# Antibody contacts with a plasmid stabilization protein

The site on this plasmid stabilization protein from Pseudomonadota posed a mixed chemical problem. Small hydrophobic side chains lay among arginines and acidic residues, spread over strands, helices and loops, so an antibody had to cover nonpolar surface while accommodating charges of both signs.

Target sequence: MTSVELGRGAIDDLDRITDFLMAHDADNAVERKDELLDALRVLTYAPEIGRRAGTGTRELVVGRAARGYVVRYRYVPRADVAVVISIRHQRESR

Starting antibody Fv: VH: EVQLVESGGGLVQPGGSLKLSCAASGFTFSNDWMNWVRQAPGKGLEWVARISLNLGKPDTYYADSVKDRFTISRDDSKNTAYLQMNNLKTEDTAVYYCARLQWDNGNSSIYWGQGTLVTVSS VL: QTVVTQEPSLTVSPGGTVTLTCGSSTGAVTDDYLANWVQQKPGQAPRGLIGSTDHKLSGTPARFSGSLLGGKAALTLSGVQPEDEAEYYCLLLINKRFVFGGGTKLTVL

Predicted structure:
């Protein structure tokens, strides 16, 4: 199965998302973060599922409609790794 | 300032064991790939082992020359990676470097420690 | 056995231009190999210069550049300085493992 790795930018984005959730929905913040990470599991068996977004990168929308996230990642076939570059809420600009 | 500091090297007899540590400062390990790379005297660099996280689960890889003798591990609470070396052979004599691969905007970047000398000699 | 091949040695004059290459027994090197270039001076730890084929690490002098050239990864030094005399290793990521080349000894004369 493909390894899914979080790059530094993605880690920073997760921290920002977690901070937002703690400030605005603290009771559910951990569960929502875990749901986001669980949704990335699709890349372990379908690493090319995201649409091409230029420069060798792909985008995948994960999560429920109103709580959706856009995941930008690079799939490296030779390494069999998908490296997550950024994660943003669906309403955020790219 | 980002630093990687290896420790635990020394003189050991063939068949012995040694545990190396790589302490990181100035960054959080998180999802970086941590590697051990060795260099025998007068020789080139040889990759030894890697540990990373696959969605939070440890994922380990070894060179064939050390498989089943060496074990790489990590303790993220201490920002430290380890290399347990068992059944050491004279050909394991080398400077052992900790090497961190950071993923930044989909690019790989490798950062190196100072190295620790392991001498396997009777 | 996967083999990563570099020129054993190269010589360049100060101010000159030299290109080091890195080939793989698996076929033409592409961006997916995530080629890394590492400098090592005598008695010193290795230093990363380039990752992901052409991405300069922080602190890498502008005279260093990475590329793909003729099915190989390439490190080009333009305006070589005496302090560039070192051994240069390429490193490819193949099947989740790192494979080092044998190193190129660069002499600046």
């Amino acid at each position: 199965m493909t390894s899914v790795e979080l790059g530094r930018g993605a880690i920073d984005d997760l921290d920002r998302i977690t901070d937002f959730l703690m400030a605005h929905d603290a009771d559910n913040a951990v569960e929502r973060k875990d749901e986001l990470l669980d949704a990335l599991r699709v890349l372990t068996y379908a690493p090319e599922i995201g649409r091409r977004a230029g420069t060798g990168t792909r985008e995948l929308v994960v999560g429920r409609a109103a709580r959706g996230y856009v995941v930008r990642y690079r799939y490296v076939p030779r390494a069999d790794v998908a490296v997550v570059i950024s994660i943003r809420h669906q309403r955020e600009s790219r | 300032e980002v630093q990687l500091v290896e420790s635990g090297g020394g003189l050991v007899q063939p068949g012995g064991s040694l545990k190396l540590s790589c302490a990181a400062s100035g960054f959080t390990f998180s999802n970086d790939w941590m590697n051990w790379v060795r260099q025998a005297p007068g020789k080139g660099l040889e990759w030894v082992a890697r540990i990373s996280l696959n969605l939070g689960k440890p994922d380990t890889y070894y060179a064939d020359s050390v498989k089943d003798r060496f074990t790489i591990s990590r303790d993220d609470s201490k920002n430290t990676a380890y290399l347990q070396m068992n059944n050491l052979k004279t050909e394991d004599t080398a400077v052992y470097y900790c090497a961190r691969l950071q993923w930044d905007n989909g690019n790989s970047s490798i950062y190196w420690g100072q190295g620790t000398l392991v001498t396997v000699s009777s | 056995q996967t083999v990563v091949t570099q020129e054993p040695s190269l010589t360049v004059s100060p101010g000159g231009t030299v290109t080091l290459t890195c080939g793989s027994s698996t076929g033409a090197v592409t961006d997916d190999y995530l080629a890394n270039w590492v400098q090592q001076k005598p008695g010193q730890a290795p230093r990363g210069l380039i990752g992901s084929t052409d991405h300069k690490l922080s602190g890498t002098p502008a005279r260093f550049s990475g590329s793909l050239l003729g099915g190989k990864a390439a490190l080009t030094l333009s305006g070589v300085q005496p302090e560039d005399e070192a051994e240069y290793y390429c490193l490819l990521l193949i099947n989740k493992r790192f494979v080092f080349g044998g190193g190129t000894k660069l002499t600046v004369l």

All structures and binding effects described here were computed, not measured. Numbering runs sequentially along each chain. Antibody residues are marked VH or VL, and unmarked residues belong to the target. The starting Fv served as the first lead.

## Candidate 1

VL Asp31→Glu + VL Leu34→Gly changed CDR-L1, where the aspartate grazed target Arg74 and the leucine rested against Val76. Predicted affinity decreased sharply, and the antibody could not be placed reliably. Removing the leucine side chain may have uncovered the hydrophobic valine, although the two edits were not separated.

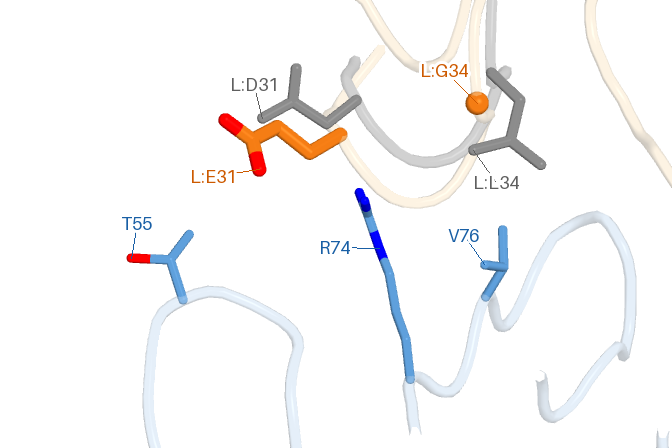
VL Asp31→Glu + VL Leu34→Gly near target Thr55, Arg74 and Val76, with old side chains gray, new ones orange and target residues blue. These views use one predicted model apiece and draw its polar contacts as dashes; a bond that most other predictions lack is treated as absent in the text.

## Candidate 2

VH Gln102→Glu + VL Asn95→Asp turned two amides into acids. The glutamine lightly touched target Arg8, and the asparagine shared a backbone hydrogen bond with Arg78. The calculation favored the pair, which became the current lead. Both contacts stayed as they were, so the gain may have come from longer-range attraction to the site's arginines.

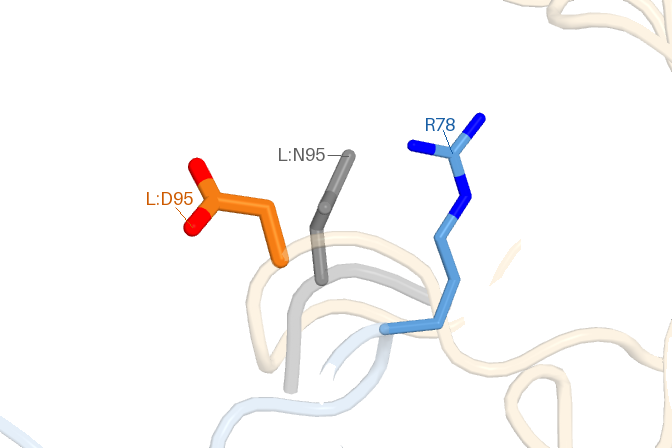
VL Asn95→Asp beside target Arg78.

## Candidate 3

In VH Ser108→Pro + VL Leu34→Thr, the serine had no lasting target contact, while the leucine covered Val76. Predicted affinity decreased relative to the current lead. Threonine still met Val76, and new hydrogen bonds appeared, including ones from VH Asn107 and VL Ser52 to Arg74. A smaller, more polar side chain may have covered the valine less well, or proline may have strained CDR-H3.

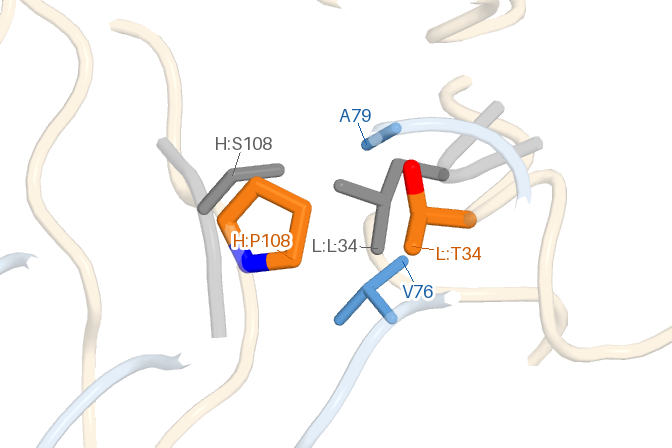
VH Ser108→Pro + VL Leu34→Thr, with target Val76 and Ala79.

## Candidate 4

VH Ser108→Pro + VH Ser109→Lys replaced two CDR-H3 serines without steady target contacts. Predicted affinity was essentially unchanged, and the lead was kept. Neither new residue engaged the target. The hydrogen bonds to Arg74 reappeared, while VL Asp95 came near the like-charged Asp80. Proline being tolerated here pointed to VL Leu34→Thr as the likelier liability in candidate 3.

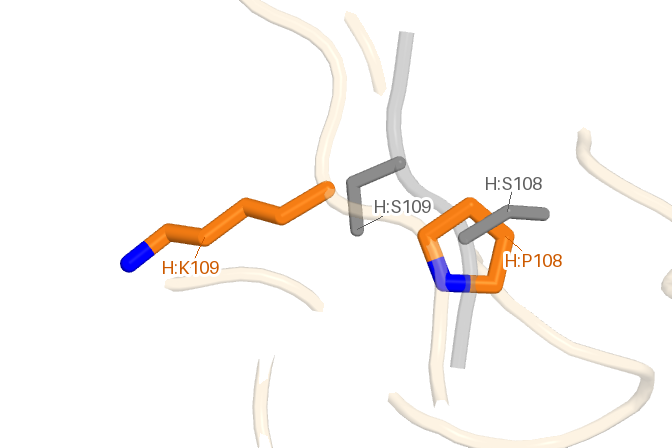
VH Ser108→Pro + VH Ser109→Lys, with no target residue near enough to draw.

## Candidate 5

VH Trp103→Val + VH Gly106→Glu altered a tryptophan lying against target Val83 and a glycine whose backbone hydrogen-bonded to Arg74. The candidate was disfavored by the calculation and gave no dependable pose. Valine probably could not replace the broad indole surface, and losing glycine may also have restricted the loop's backbone.

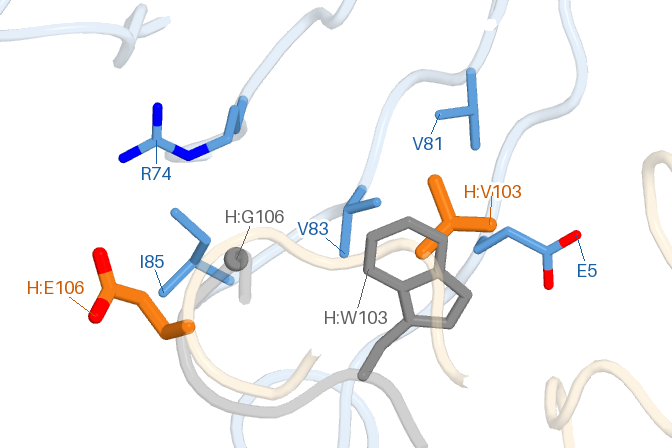
VH Trp103→Val + VH Gly106→Glu laid onto the lead's pose, with target Glu5, Arg74, Val81, Val83 and Ile85.

## Candidate 6

VL Asp32→Arg + VL Leu34→Lys put two basic residues into CDR-L1. The aspartate had lain along target Val76, Pro77 and Arg78, and the leucine against Val76. A large decrease in predicted affinity followed, with no trustworthy placement. Repulsion from Arg78 and a charge against hydrophobic Val76 were both plausible causes.

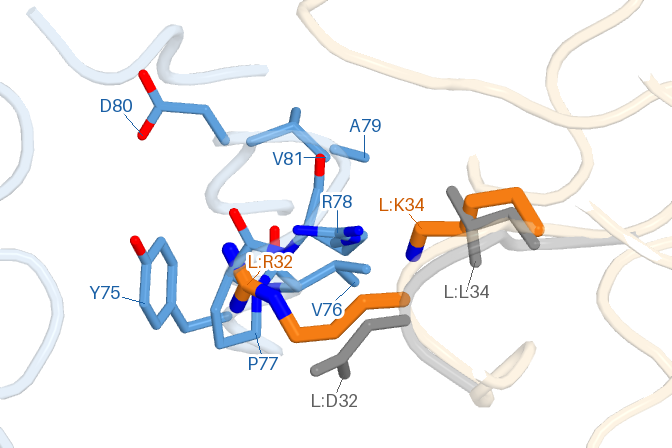
VL Asp32→Arg + VL Leu34→Lys laid onto the lead's pose, beside target Tyr75 through Val81.

## Candidate 7

VH Asn105→Asp + VL Asp95→Asn moved a negative charge between chains. VH Asn105 skimmed target Arg72 and Ile85, and VL Asp95 bonded to the Arg78 backbone. The calculation showed no clear preference, so neither edit was kept. VH Asp105 grazed only Ile85. The bond to Arg78 persisted, as expected of a contact between main-chain atoms.

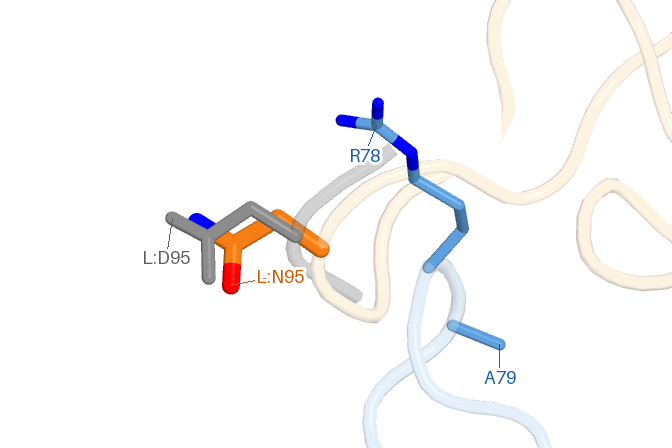
VL Asp95→Asn beside target Arg78 and Ala79.

## Candidate 8

VH Ser30→Asn + VH Asn54→Ser exchanged small polar residues. The serine brushed target Ile11, while the asparagine met Ser3 and hydrogen-bonded to the Val4 backbone. Predicted affinity held about level, and the lead stood. VH Asn30 still brushed Ile11 and VH Ser54 kept the bond to Val4, although VL Lys96 lost its bond to Ser3. Either small hydrogen-bonding side chain appeared adequate at VH position 54.

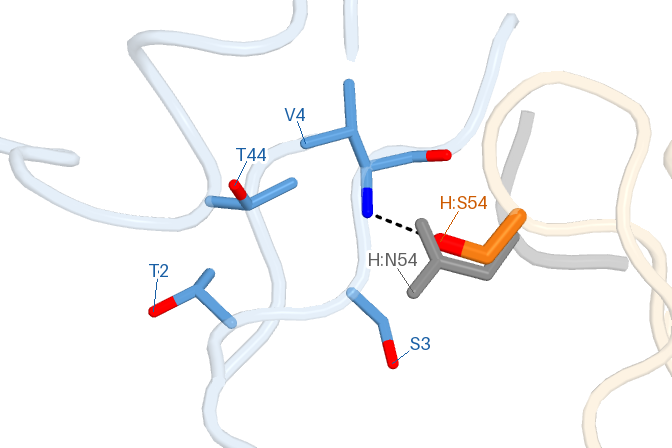
VH Asn54→Ser near target Thr2, Ser3, Val4 and Thr44.

## Candidate 9

VH Ser30→Trp + VL Tyr33→Gln changed the serine near target Ile11 and a tyrosine that both lay against Arg78 and hydrogen-bonded to it. The calculation strongly disfavored this pair, leaving the pose uncertain. Glutamine can hydrogen-bond but offers arginine no aromatic face, which may have mattered. The bulky tryptophan could also have crowded Ile11.

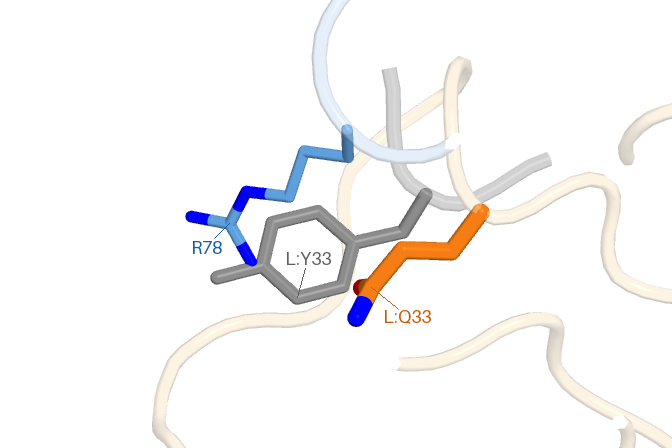
VL Tyr33→Gln beside target Arg78.

## Candidate 10

VH Asn105→Tyr + VL Lys96→Asn replaced an asparagine marginally touching target Arg72 and Ile85, and a lysine that contacted Asp80 and hydrogen-bonded to Ser3 and the Met1 backbone. Predicted affinity decreased. The tyrosine only grazed Gly9 and Ile85, while VL Asn96 met Ala79 and made a backbone bond with Arg78. Losing lysine's reach and its positive charge beside Asp80 was a likely cost.

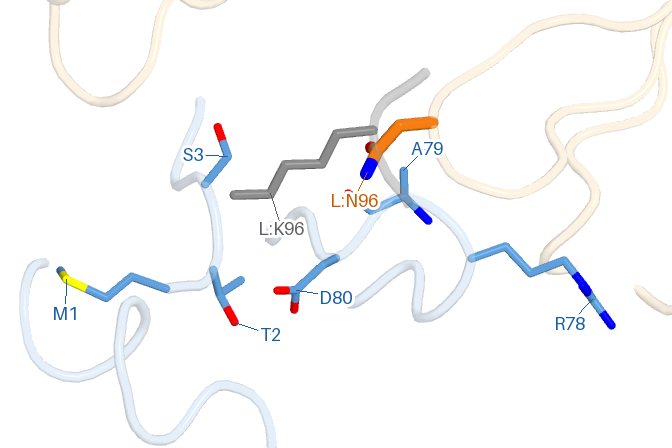
VL Lys96→Asn with target Met1 through Ser3 and Arg78 through Asp80.

## Candidate 11

VH Asn54→Ile + VL Leu93→Tyr changed the asparagine at target Ser3 and Val4 and a leucine resting on Ala79. Predicted affinity decreased steeply, and no reliable pose emerged. Isoleucine's side chain cannot hydrogen-bond to the Val4 backbone, and tyrosine may have been too large beside Ala79. Either could have been responsible.

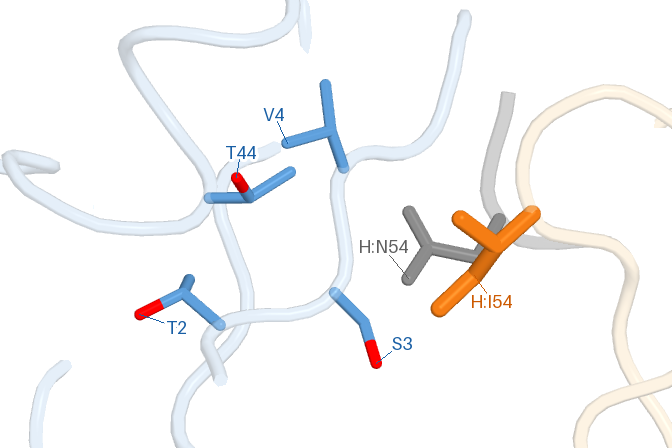
VH Asn54→Ile laid onto the lead's pose, near target Thr2, Ser3, Val4 and Thr44.

## Candidate 12

VH Asn54→Phe + VL Asp95→Lys replaced the residues bonded to the backbones of target Val4 and Arg78, respectively. This candidate was heavily disfavored by the calculation, and its contacts could not be assigned with confidence. Phenylalanine, like isoleucine, lacks a polar group to offer Val4, and lysine may have been repelled by Arg78.

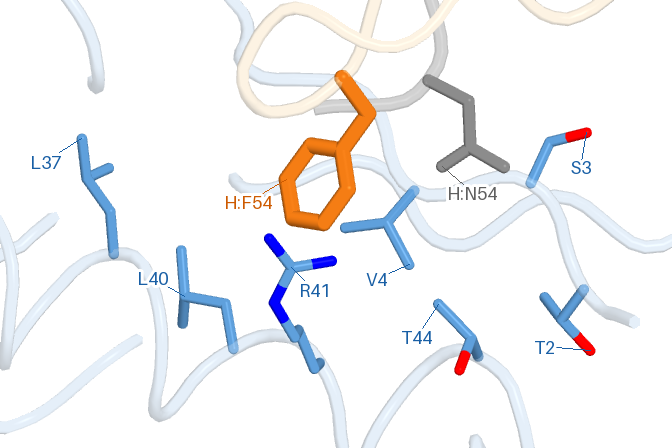
VH Asn54→Phe with target residues including Ser3, Val4, Leu40 and Arg41.

## Candidate 13

VL Leu93→Ile + VL Ile94→Val reshaped two aliphatic CDR-L3 residues, the first resting on target Ala79 and the second grazing Arg78. Predicted affinity increased, making this the current lead.

VL Ile93 still met Ala79, and VL Val94 lightly touched Arg78 and Ala79. Elsewhere, VL Asp32 gained a backbone bond with Ala79, and VH Trp103 reached Glu5. However, VH Asn54 and VL Lys96 lost contacts with Ser3, VH Leu55 lost its backbone bond with Val4, and VH Lys57 approached the like-charged Arg41. Together, the edits may have seated the target loop around Ala79 better.

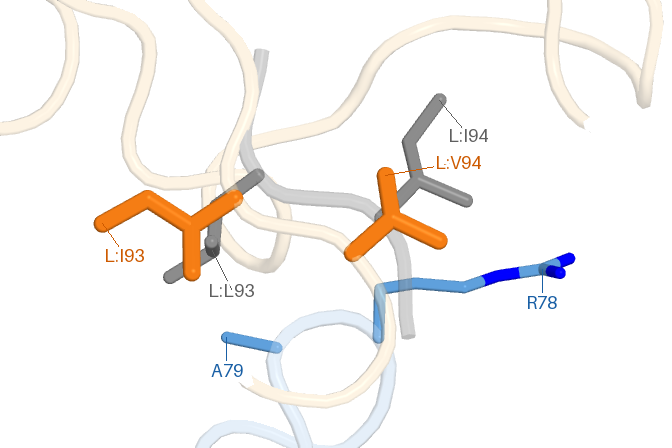
VL Leu93→Ile + VL Ile94→Val beside target Arg78 and Ala79.

## Candidate 14

VH Ser52→Gly + VH Ser108→Ala removed two hydroxyls. The first serine just reached target Glu5, and the second had no stable contact. The calculation favored the pair, and both edits entered the current lead.

Neither new residue held a target contact. Instead, VH Asn54 met Ser3 again, VH Trp103 settled against Val81, the VH Gly106 backbone bonded to Arg74, and VH Lys57 no longer sat near Arg41. The benefit was probably indirect, through small loop adjustments.

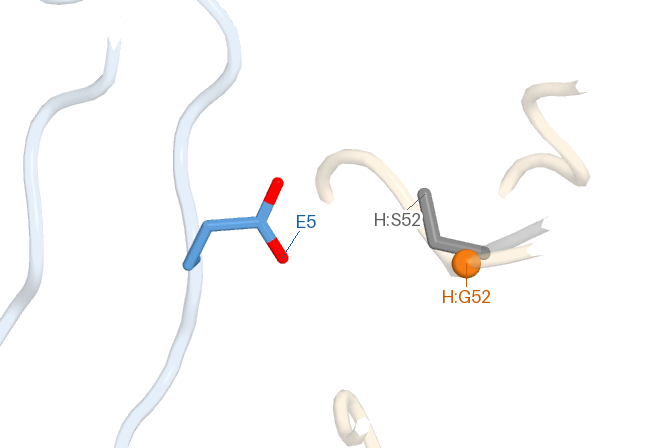
VH Ser52→Gly near target Glu5.

## Candidate 15

VH Asn107→Leu + VH Ser109→Lys changed an asparagine skimming target Arg74 and a serine without steady contact. Predicted affinity hardly moved, and the lead was retained. Neither replacement engaged the target, VH Gly106 lost its bond to Arg74, and VH Lys57 returned toward Arg41. These contacts did not explain the neutral result.

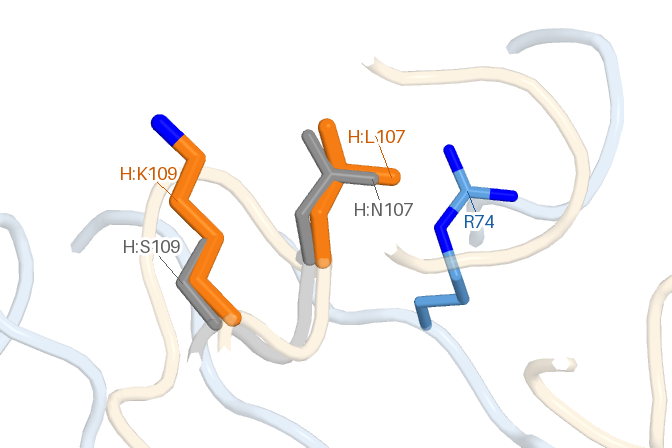
VH Asn107→Leu + VH Ser109→Lys near target Arg74.

## What the target wants from a binder

Candidate 14 was the best design overall: VH: EVQLVESGGGLVQPGGSLKLSCAASGFTFSNDWMNWVRQAPGKGLEWVARIGLNLGKPDTYYADSVKDRFTISRDDSKNTAYLQMNNLKTEDTAVYYCARLEWDNGNASIYWGQGTLVTVSS VL: QTVVTQEPSLTVSPGGTVTLTCGSSTGAVTDDYLANWVQQKPGQAPRGLIGSTDHKLSGTPARFSGSLLGGKAALTLSGVQPEDEAEYYCLLIVDKRFVFGGGTKLTVL

It carried VH Ser52→Gly + VH Gln102→Glu + VH Ser108→Ala + VL Leu93→Ile + VL Ile94→Val + VL Asn95→Asp. The calculation strongly favored it over the start, with moderate confidence in the modelled interface.

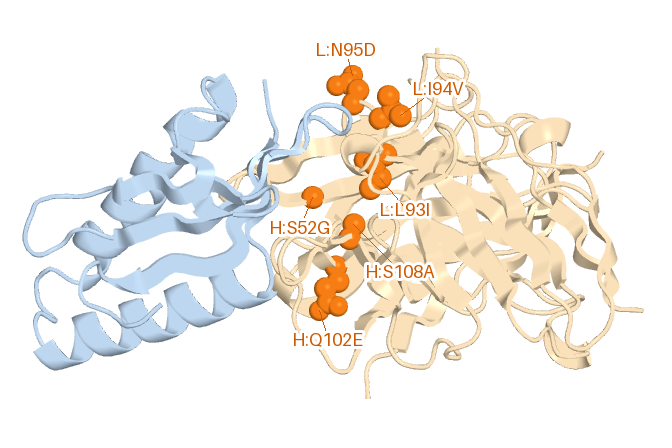
The final complex, with the target pale blue, the antibody pale orange and side chains that differ from the start as orange spheres.

The predictions favored hydrophobic cover for the target's nonpolar patches: VH Trp103 over Val81 and Val83, VL Leu34 on Val76, and VL Ile93 on Ala79. VH Leu55 against Val4, Leu40 and Arg41, and VH Trp33 against Glu5 and Val81, also carried the modelled interface but were never edited.

Around these, they favored a small polar side chain at VH position 54 for the Val4 backbone, and VL Asp32 and aromatic VL Tyr33 against Arg78. Complementary charges completed the final model, with salt bridges from VH Glu102 to Arg8 and from VL Lys96 to Asp80.

Because edits came in pairs, these individual preferences remained inferences. The predictions argued against shrinking VH Trp103 or VL Leu34, placing hydrophobic residues at VH position 54 or a bulky ring at VL position 93, removing VL Tyr33 or VL Lys96, and adding positive charge beside Arg78.